Side-chain substitutions in a minibinder against a bacterial isochorismatase hydrolase

The target was a bacterial isochorismatase hydrolase, and the binder an 86-residue helical minibinder.

Target sequence: MDLNKTALILIDLQKESDFGVQGVEQVVENAKSLIHECRSHNLPIIYTRQINRSDGAGLSIGEPLKEDGTPVFYSTDTEDYKVFDELTPHEEDIVVDKHRWSAFYDTSLDLYLRNLGIEHVIIGGLVTDGCLMTSVFDAYFRDYQVNLVKDICATTNTGAHMSSMLIMANWVYNLKVYDTQELIKKLNGEEHRVWEATEPDSLQFTPDNLKETFEKLSK

Starting binder sequence: GIEALRREFRAIIARAREILNAGLPPDEQEAESEAARIRAGKALMLFKLYEDDADEDLRALVKEVKRLKEELWREVQRNDERRRRQ

In silico complex, binder last:
């Protein structure tokens, strides 16, 4: 990982997740540690935000609405669209607002990454099986080397979290999976644990062995 | 409605406390915790439809449900750590 060509991308670490996402407090603690460490190495730090305008402009077809016609989720007339207070972006950080799941879809994210000369992305965020996963695939399609931070990702249930992590790790070539503390060790030139595939399609799973297979990502 | 949701939150709180205090075997604890966390998440999402009309009592129940959902999740993580050390 060439740090001069590496950026941290934080997907949708927003207050909305308090209503259904599991493990949010740990995600926030881990993200805080990783942001601090990445900033100390002068890595660009990019936040994405899912934004649903309260006037309805730009909403997806079928977006759930309250009785007053405003969006149920991430509405700009609420606090829910805001980044967690503990993770408040600094002035020098890049914030990318989006109206679809992938952080690359109809946004300037790819422009920023190319302009900064980025070839490697460190990525995590919410939710694992939605905005995070679609953004990982879009990064892969654009030939970014993906470094997925497993314990900065979360979703509404363990089945979706485990399965989406395994799908990404199985099919995104040259993807690496870290826990936050192991990535911090790597950034500091220390011995660390990382998961990477030794052969194609090595993470096949069944309903009965999903958790066991998922645990391989931490070995 | 709001009153049905209030009853649901109280039931979720009671169930979460039972699970945390029961000393269940790890596999059983994980299953009961997951069911309780999914139940809580669904109720929390339903609350989003009524949050503008919520009184302070309902908001306090929501805060406690969120806290217990996280505690249930953390206990599963502690059990996973214990298994790894074996």
């Amino acid at each position: 990982m060439d740090l001069n060509k590496t950026a941290l991308i934080l997907i949708d670490l927003q207050k909305e997740s308090d209503f259904g996402v599991q493990g949010v407090e740990q995600v926030v603690e881990n993200a805080k540690s990783l942001i601090h460490e990445c900033r100390s190495h002068n890595l660009p730090i990019i936040y994405t935000r899912q934004i649903n305008r309260s006037d309805g402009a730009g909403l997806s077809i079928g977006e759930p609405l309250k009785e007053d016609g405003t969006p149920v989720f991430y509405s700009t007339d609420t606090e829910d669209y805001k980044v967690f207070d503990e993770l408040t972006p600094h002035e020098e950080d890049i914030v990318v607002d989006k109206h679809r799941w992938s952080a690359f879809y109809d946004t300037s994210l790819d422009l920023y990454l190319r302009n900064l000369g980025i070839e490697h992305v460190i990525i995590g965020g919410l939710v694992t099986d939605g905005c995070l996963m679609t953004s990982v695939f879009d990064a892969y399609f654009r030939d970014y080397q993906v470094n997925l931070v497993k314990d900065i990702c979360a979703t509404t249930n363990t089945g979706a979290h485990m399965s989406s992590m395994l799908i990404m790790a199985n099919w995104v070539y040259n993807l690496k999976v870290y826990d936050t503390q192991e990535l911090i060790k790597k950034l500091n030139g220390e011995e660390h644990r990382v998961w990477e595939a030794t052969e194609p399609d090595s993470l096949q799973f069944t309903p009965d062995n999903l958790k066991e297979t998922f645990e391989k990502l931490s070995k | 409605g709001i009153e049905a949701l209030r009853r649901e939150f109280r039931a979720i709180i009671a169930r979460a406390r039972e699970i945390l205090n029961a000393g269940l075997p790890p596999d059983e604890q994980e299953a009961e915790s997951e069911a309780a966390r999914i139940r809580a998440g669904k109720a929390l999402m339903l609350f989003k439809l009524y949050e503008d009309d919520a009184d302070e009592d309902l908001r306090a129940l929501v805060k406690e449900v969120k806290r217990l959902k996280e505690e249930l999740w953390r206990e599963v993580q502690r059990n996973d750590e214990r298994r790894r050390r074996q």

The site on the target combined loop residues, including F19, Q22, V72 and F73, with T158 and charged side chains such as E16, D18, E25, D80 and K211. The binder met it with its second helix, including positions 30 to 52, and its third, including positions 66 to 83. All structures and effects on binding described here were computed rather than measured. Each design was made from the best so far, called the parent, and compared with it. Substitutions always refer to the binder.

The first design, E51->R, was predicted to enhance affinity by a large margin. In the second helix, binder E51 had sat close to target D80, one negative charge beside another. Arginine formed a salt bridge there instead, and turning repulsion into attraction probably explained the gain. Binder K66 also picked up a salt bridge with target D18. This design became the parent.

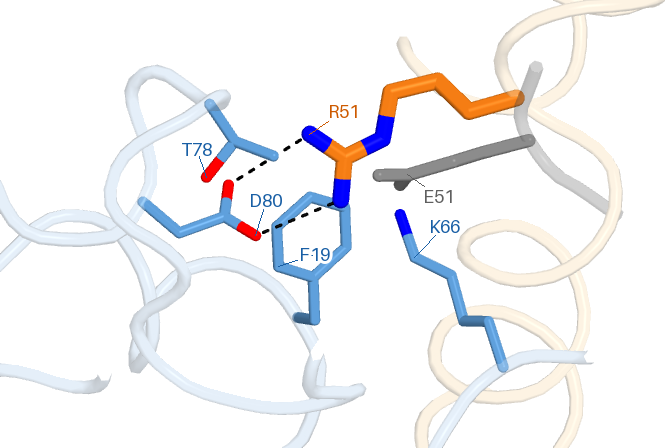
E51->R near target F19, K66, T78 and D80, with the old side chain gray, the new one orange and target residues blue. Dashes in these pictures mark polar contacts in a single prediction; the text counts only contacts that most of the models share.

The sequence containing K66->R bound more loosely in the model. In the third helix, binder K66 had lain against target D18 and F19 and formed a salt bridge with D18. Arginine kept only the F19 contact. Its broader charged group may have fitted poorly beside D18, so conserving charge was not enough. The parent kept its lysine.

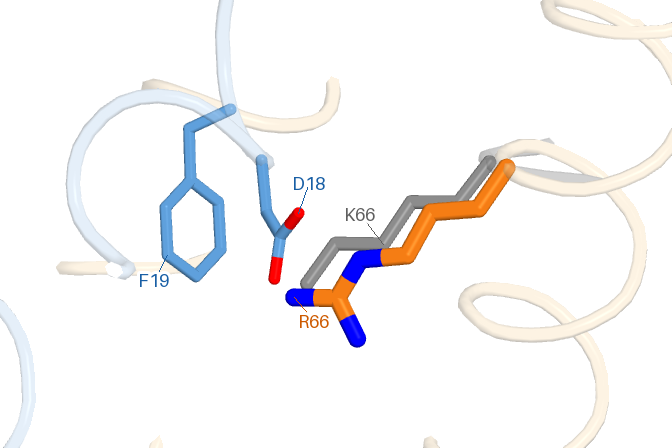
K66->R beside target D18 and F19.

Predicted affinity after F47->W, R51->L and E70->Y stood below that of the parent. Tryptophan still touched target F19, but leucine gave up the salt bridge with target D80. Tyrosine rested against target E25 without the hydrogen bonds that binder E70 had made to the backbone of target G23, V24 and E25. Either polar loss could have mattered, and none of the substitutions was kept.

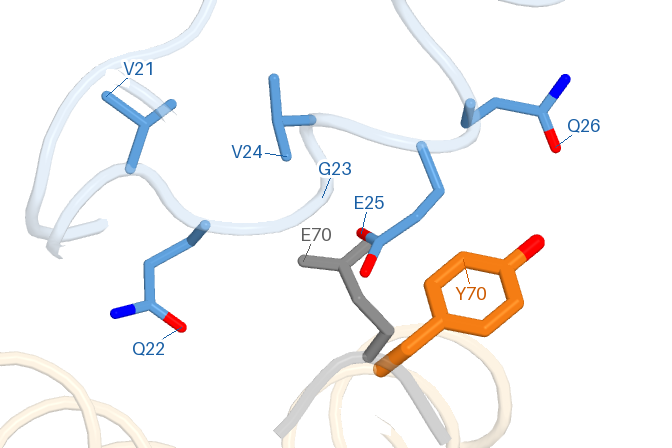
E70->Y beside the target stretch from V21 to Q26.

With M45->L and R51->F, computed affinity was far lower, and the model could not place the binder reliably. Binder M45 had rested on target F73, and R51 had paired with target D80. Phenylalanine cannot supply that charge, and branched leucine may have fitted less well than flexible methionine, but their shares of the loss could not be separated.

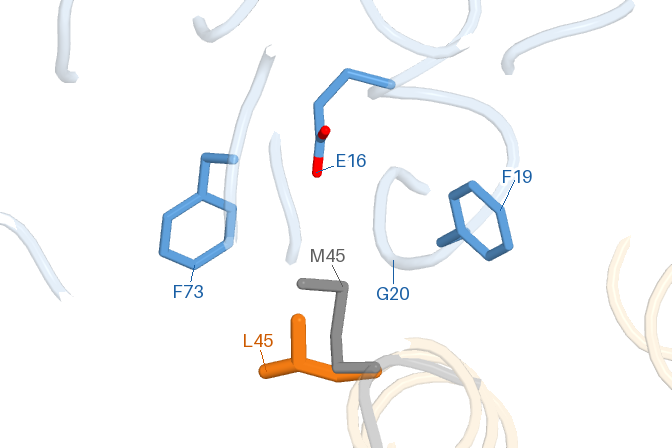
M45->L laid onto the parent's pose, near target E16, F19, G20 and F73.

What E30->R and K48->E did was sharply reduce predicted binding, leaving no dependable model of the complex. Binder E30 had formed a salt bridge with target K211. Binder K48 had bridged target E16 and D80, lain against target F19 and hydrogen-bonded to the backbone of target V72. Both reversals would put like charges together, a plausible cause of the loss.

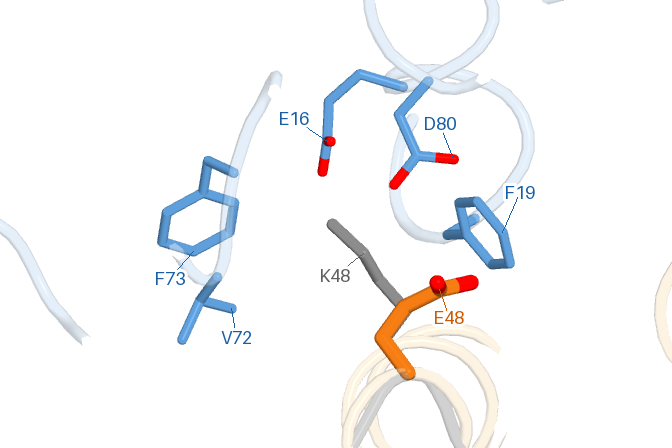
K48->E laid onto the parent's pose, among target E16, F19, V72, F73 and D80.

The next design, carrying E34->S, L44->F and K48->N, also greatly weakened predicted binding, and its placement was uncertain. Serine might not reach target T158, to which binder E34 had hydrogen-bonded. Phenylalanine added bulk where binder L44 met target F19, and asparagine lacked the length and charge of K48. Any of these could have contributed, and the parent stayed as it was.

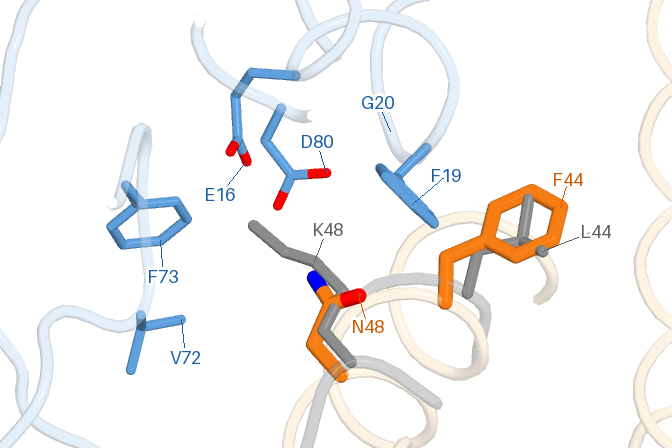
K48->N and L44->F laid onto the parent's pose, near target E16, F19, V72, F73 and D80.

The variant with E71->A and E75->Q was predicted to enhance affinity. Neither position, both in the third helix, touched the target consistently before or after, so the contacts did not explain the gain. Removing negative charge might have suited a site with many acidic residues, or alanine might have steadied the helix. Both substitutions passed into the new parent.

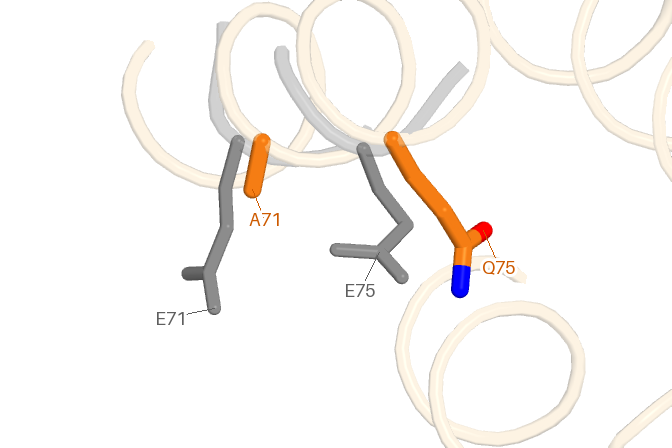
E71->A and E75->Q, with no target residue close enough to be drawn.

The sequence containing K48->M and R83->E was modelled to bind much more loosely. Methionine nestled against target D18, F19, V72 and F73, but lost the lysine's salt bridges and backbone hydrogen bond. At binder position 83, glutamate lost the arginine's salt bridge with target E215, along with its unfavorable closeness to target K211. The added packing apparently could not offset the lost polar contacts, and the design was dropped.

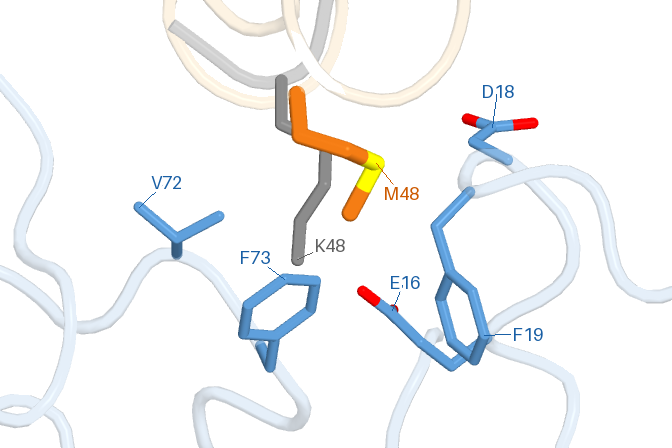
K48->M near target E16, D18, F19, V72 and F73, with the old binder laid onto the new pose.

Computed affinity after Q29->F, R37->M and W73->Y stood above that of the parent. Binder position 29 made no lasting contact in either form. Methionine stayed against target Q22 without the arginine's hydrogen bond, and tyrosine covered target Q22, G23 and Q26 as tryptophan had. Elsewhere, binder K69 gained a hydrogen bond to the backbone of target F19, and binder R84 a salt bridge with target E215. The binder may have settled better, though no single substitution could be credited. All three were carried forward.

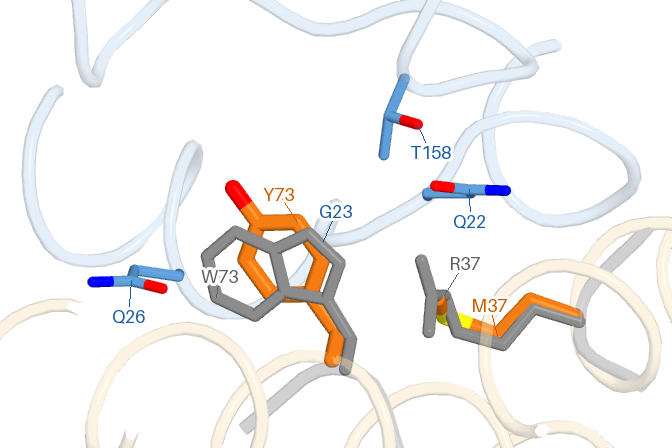
W73->Y and R37->M near target Q22, G23, Q26 and T158.

For K66->Y with K69->F, predicted affinity was far lower than the parent's. Tyrosine traded the salt bridge with target D18 for a hydrogen bond to that residue's backbone. Phenylalanine lay on target G20 and Q22, but could not donate the hydrogen bonds that binder K69 had made to the backbone of target F19 and V21. This loop seemed to prefer lysine's charged tip to aromatic rings, and both lysines stayed.

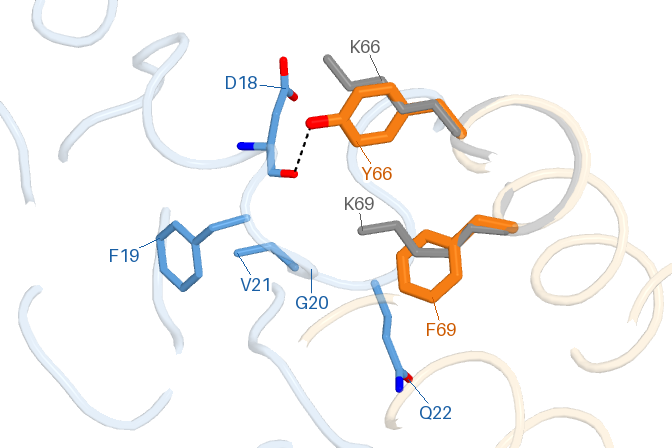
K69->F and K66->Y along the target stretch from D18 to Q22.

What E34->N did was leave predicted binding about as it was. In the second helix, binder E34 had hydrogen-bonded to target Q22 and to both the side chain and backbone of target T158, while packing against T158. The shorter, neutral asparagine kept only the bond to the T158 side chain. That was apparently enough, suggesting that the negative charge was dispensable here. The parent retained glutamate.

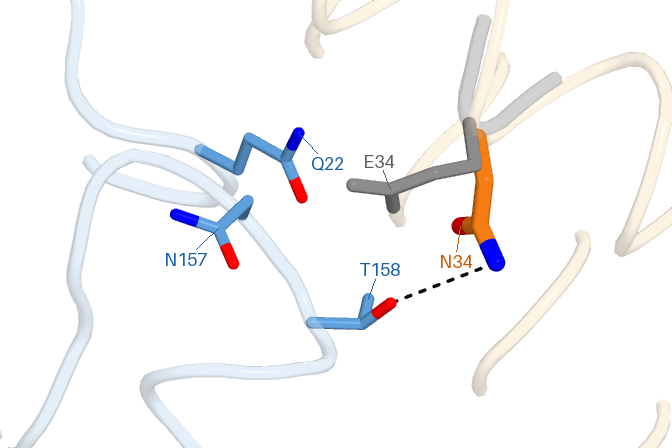
E34->N near target Q22, N157 and T158.

The substitution L44->V weakened predicted binding. Valine still touched target F19, but binder F47 lost its contact with that ring, binder K66 stopped packing against target D18, and binder K69 lost its hydrogen bond to the F19 backbone. The shorter side chain probably altered how the neighboring residues sat around the loop, and it also favors helices less. Leucine stayed.

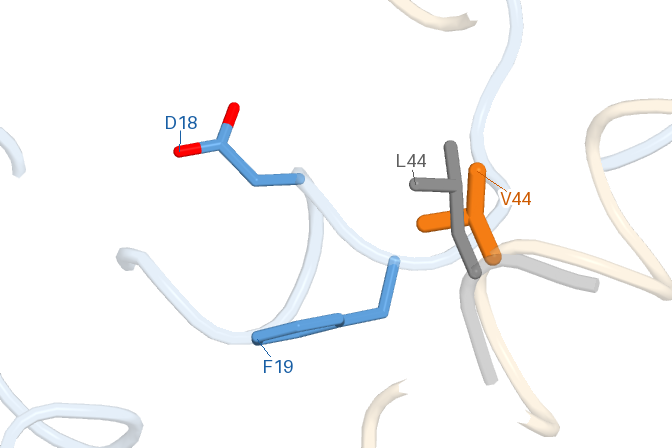
L44->V beside target D18 and F19.

The variant with E30->R, E34->L and E70->P was predicted to reduce affinity severely, and no trustworthy binding arrangement emerged. Arginine would face the like-charged target K211, and leucine could not hydrogen-bond to target T158. Proline would remove binder E70's hydrogen bonds to the backbone of target V24, E25 and Q26, and might kink the third helix. With several plausible causes, none could be singled out.

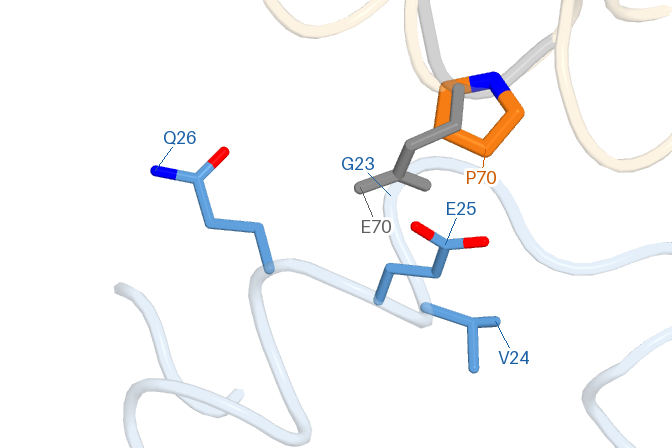
E70->P laid onto the parent's pose, beside target G23, V24, E25 and Q26.

The sequence containing M37->N, K48->L and K66->E bound far more loosely in the model. Asparagine stayed against target Q22 and added a hydrogen bond to the backbone of target T156. Leucine, much like methionine earlier, packed against target F19, V72 and F73 but lost the salt bridges with target E16 and D80. Glutamate set a negative charge beside target D18. The electrostatic costs probably dominated, and the design was discarded.

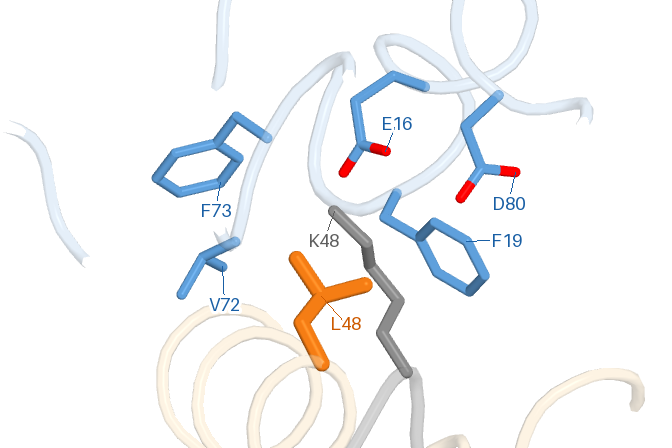
K48->L among target E16, F19, V72, F73 and D80.

Predicted affinity after E30->K stood below that of the parent. Binder E30 had packed against target K211 and formed a salt bridge with it, whereas lysine brought two positive charges together. Made alone, this reversal supported the idea that position 30 needs an acid, and suggested that E30->R had contributed to the earlier losses. Glutamate was retained.

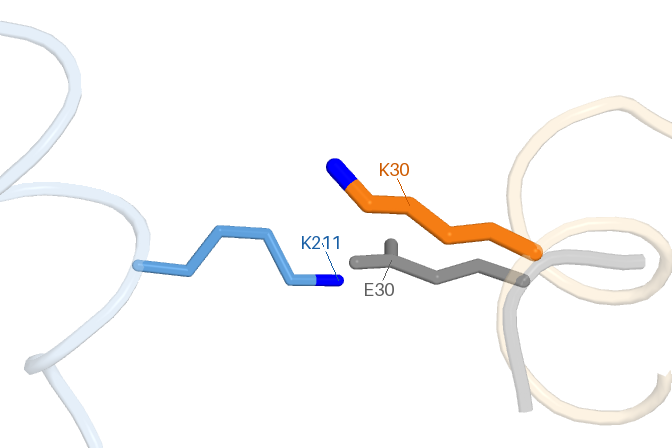
E30->K beside target K211.

With K48->R and D80->E, computed affinity was far lower. Arginine reproduced the lysine's contacts with target E16, F19, V72 and D80. Glutamate at binder position 80 still paired with target K211 and still lay near the like-charged target E215. These contacts did not explain so large a drop. Either larger side chain might have strained the fit, and neither was kept.

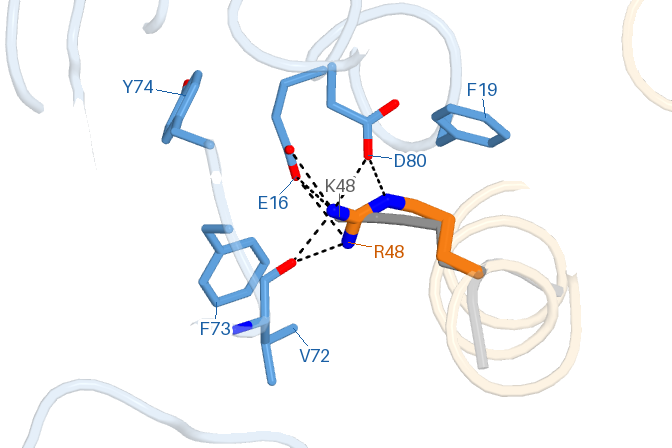
K48->R among target E16, F19, V72, F73, Y74 and D80.

What R51->E did was reduce predicted binding. Restoring the original glutamate broke the salt bridge with target D80 and put two acids side by side again. This agreed with the first design and suggested that the charge pairing still mattered after the other changes to the binder. Arginine stayed.

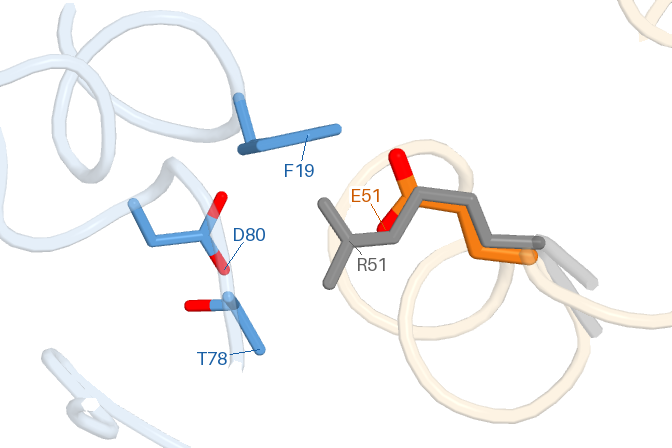
R51->E near target F19, T78 and D80.

Together, E34->K, K66->E and R83->K greatly weakened predicted binding and left the binder's position unresolved. Lysine at position 34 could not accept hydrogen bonds from target T158 as glutamate could, and glutamate at position 66 would be expected to repel target D18. Position 83 stayed positive near target K211. The first two seemed the likelier causes, but were not tested alone.

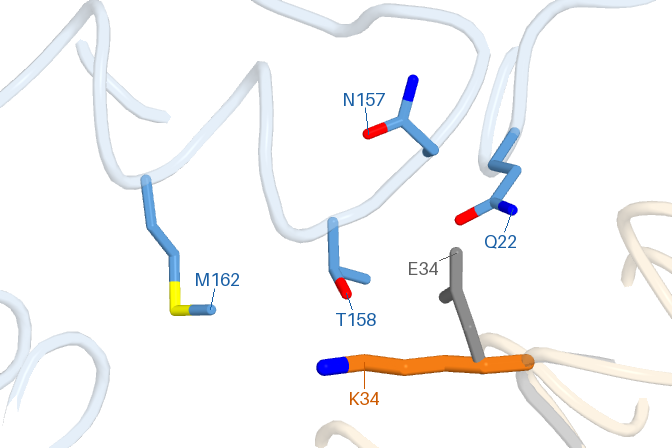
E34->K laid onto the parent's pose, near target Q22, N157, T158 and M162.

The best design overall carried Q29->F, R37->M, E51->R, E71->A, W73->Y and E75->Q. It was predicted to bind far better than the starting binder, and its interface was modelled with confidence.

Final binder sequence: GIEALRREFRAIIARAREILNAGLPPDEFEAESEAAMIRAGKALMLFKLYRDDADEDLRALVKEVKRLKEALYRQVQRNDERRRRQ

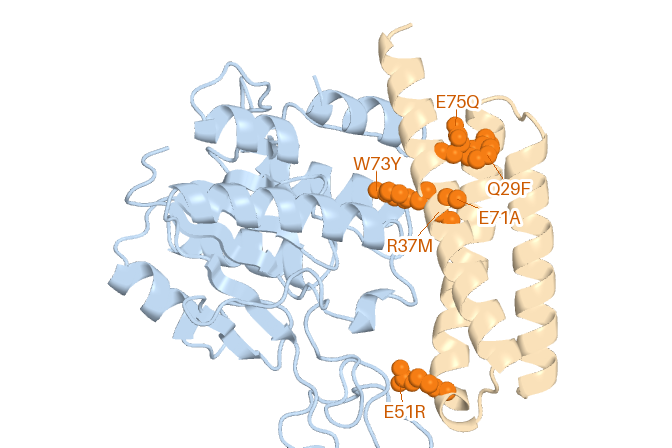
The final complex, with the target pale blue, the binder pale orange and side chains that differ from the start as orange spheres.

The predictions favored a binder that packs around target F19 and matches the surrounding charges. The clearest preferences, each tested alone, were for binder R51 opposite target D80, binder K66 beside target D18, binder E30 against target K211, and leucine over valine at binder position 44. Binder K48 also looked central, reaching target E16 and D80 while lying against F19. Every replacement lowered predicted binding sharply, although each came with other substitutions.

Along the target stretch from F19 to Q26, the favored designs used binder K69 and E70 for hydrogen bonds to the backbone, with M37 and Y73 packing around target Q22. Binder F47 and M45 covered target F19 and F73, respectively. Position 34 appeared to need a polar partner for target T158, with glutamate or asparagine serving about equally, and neutral residues at binder positions 71 and 75 helped as a pair. The predictions argued against reversing paired charges, trading salt bridges or backbone hydrogen bonds for hydrophobic bulk, and assuming that arginine can stand in for lysine.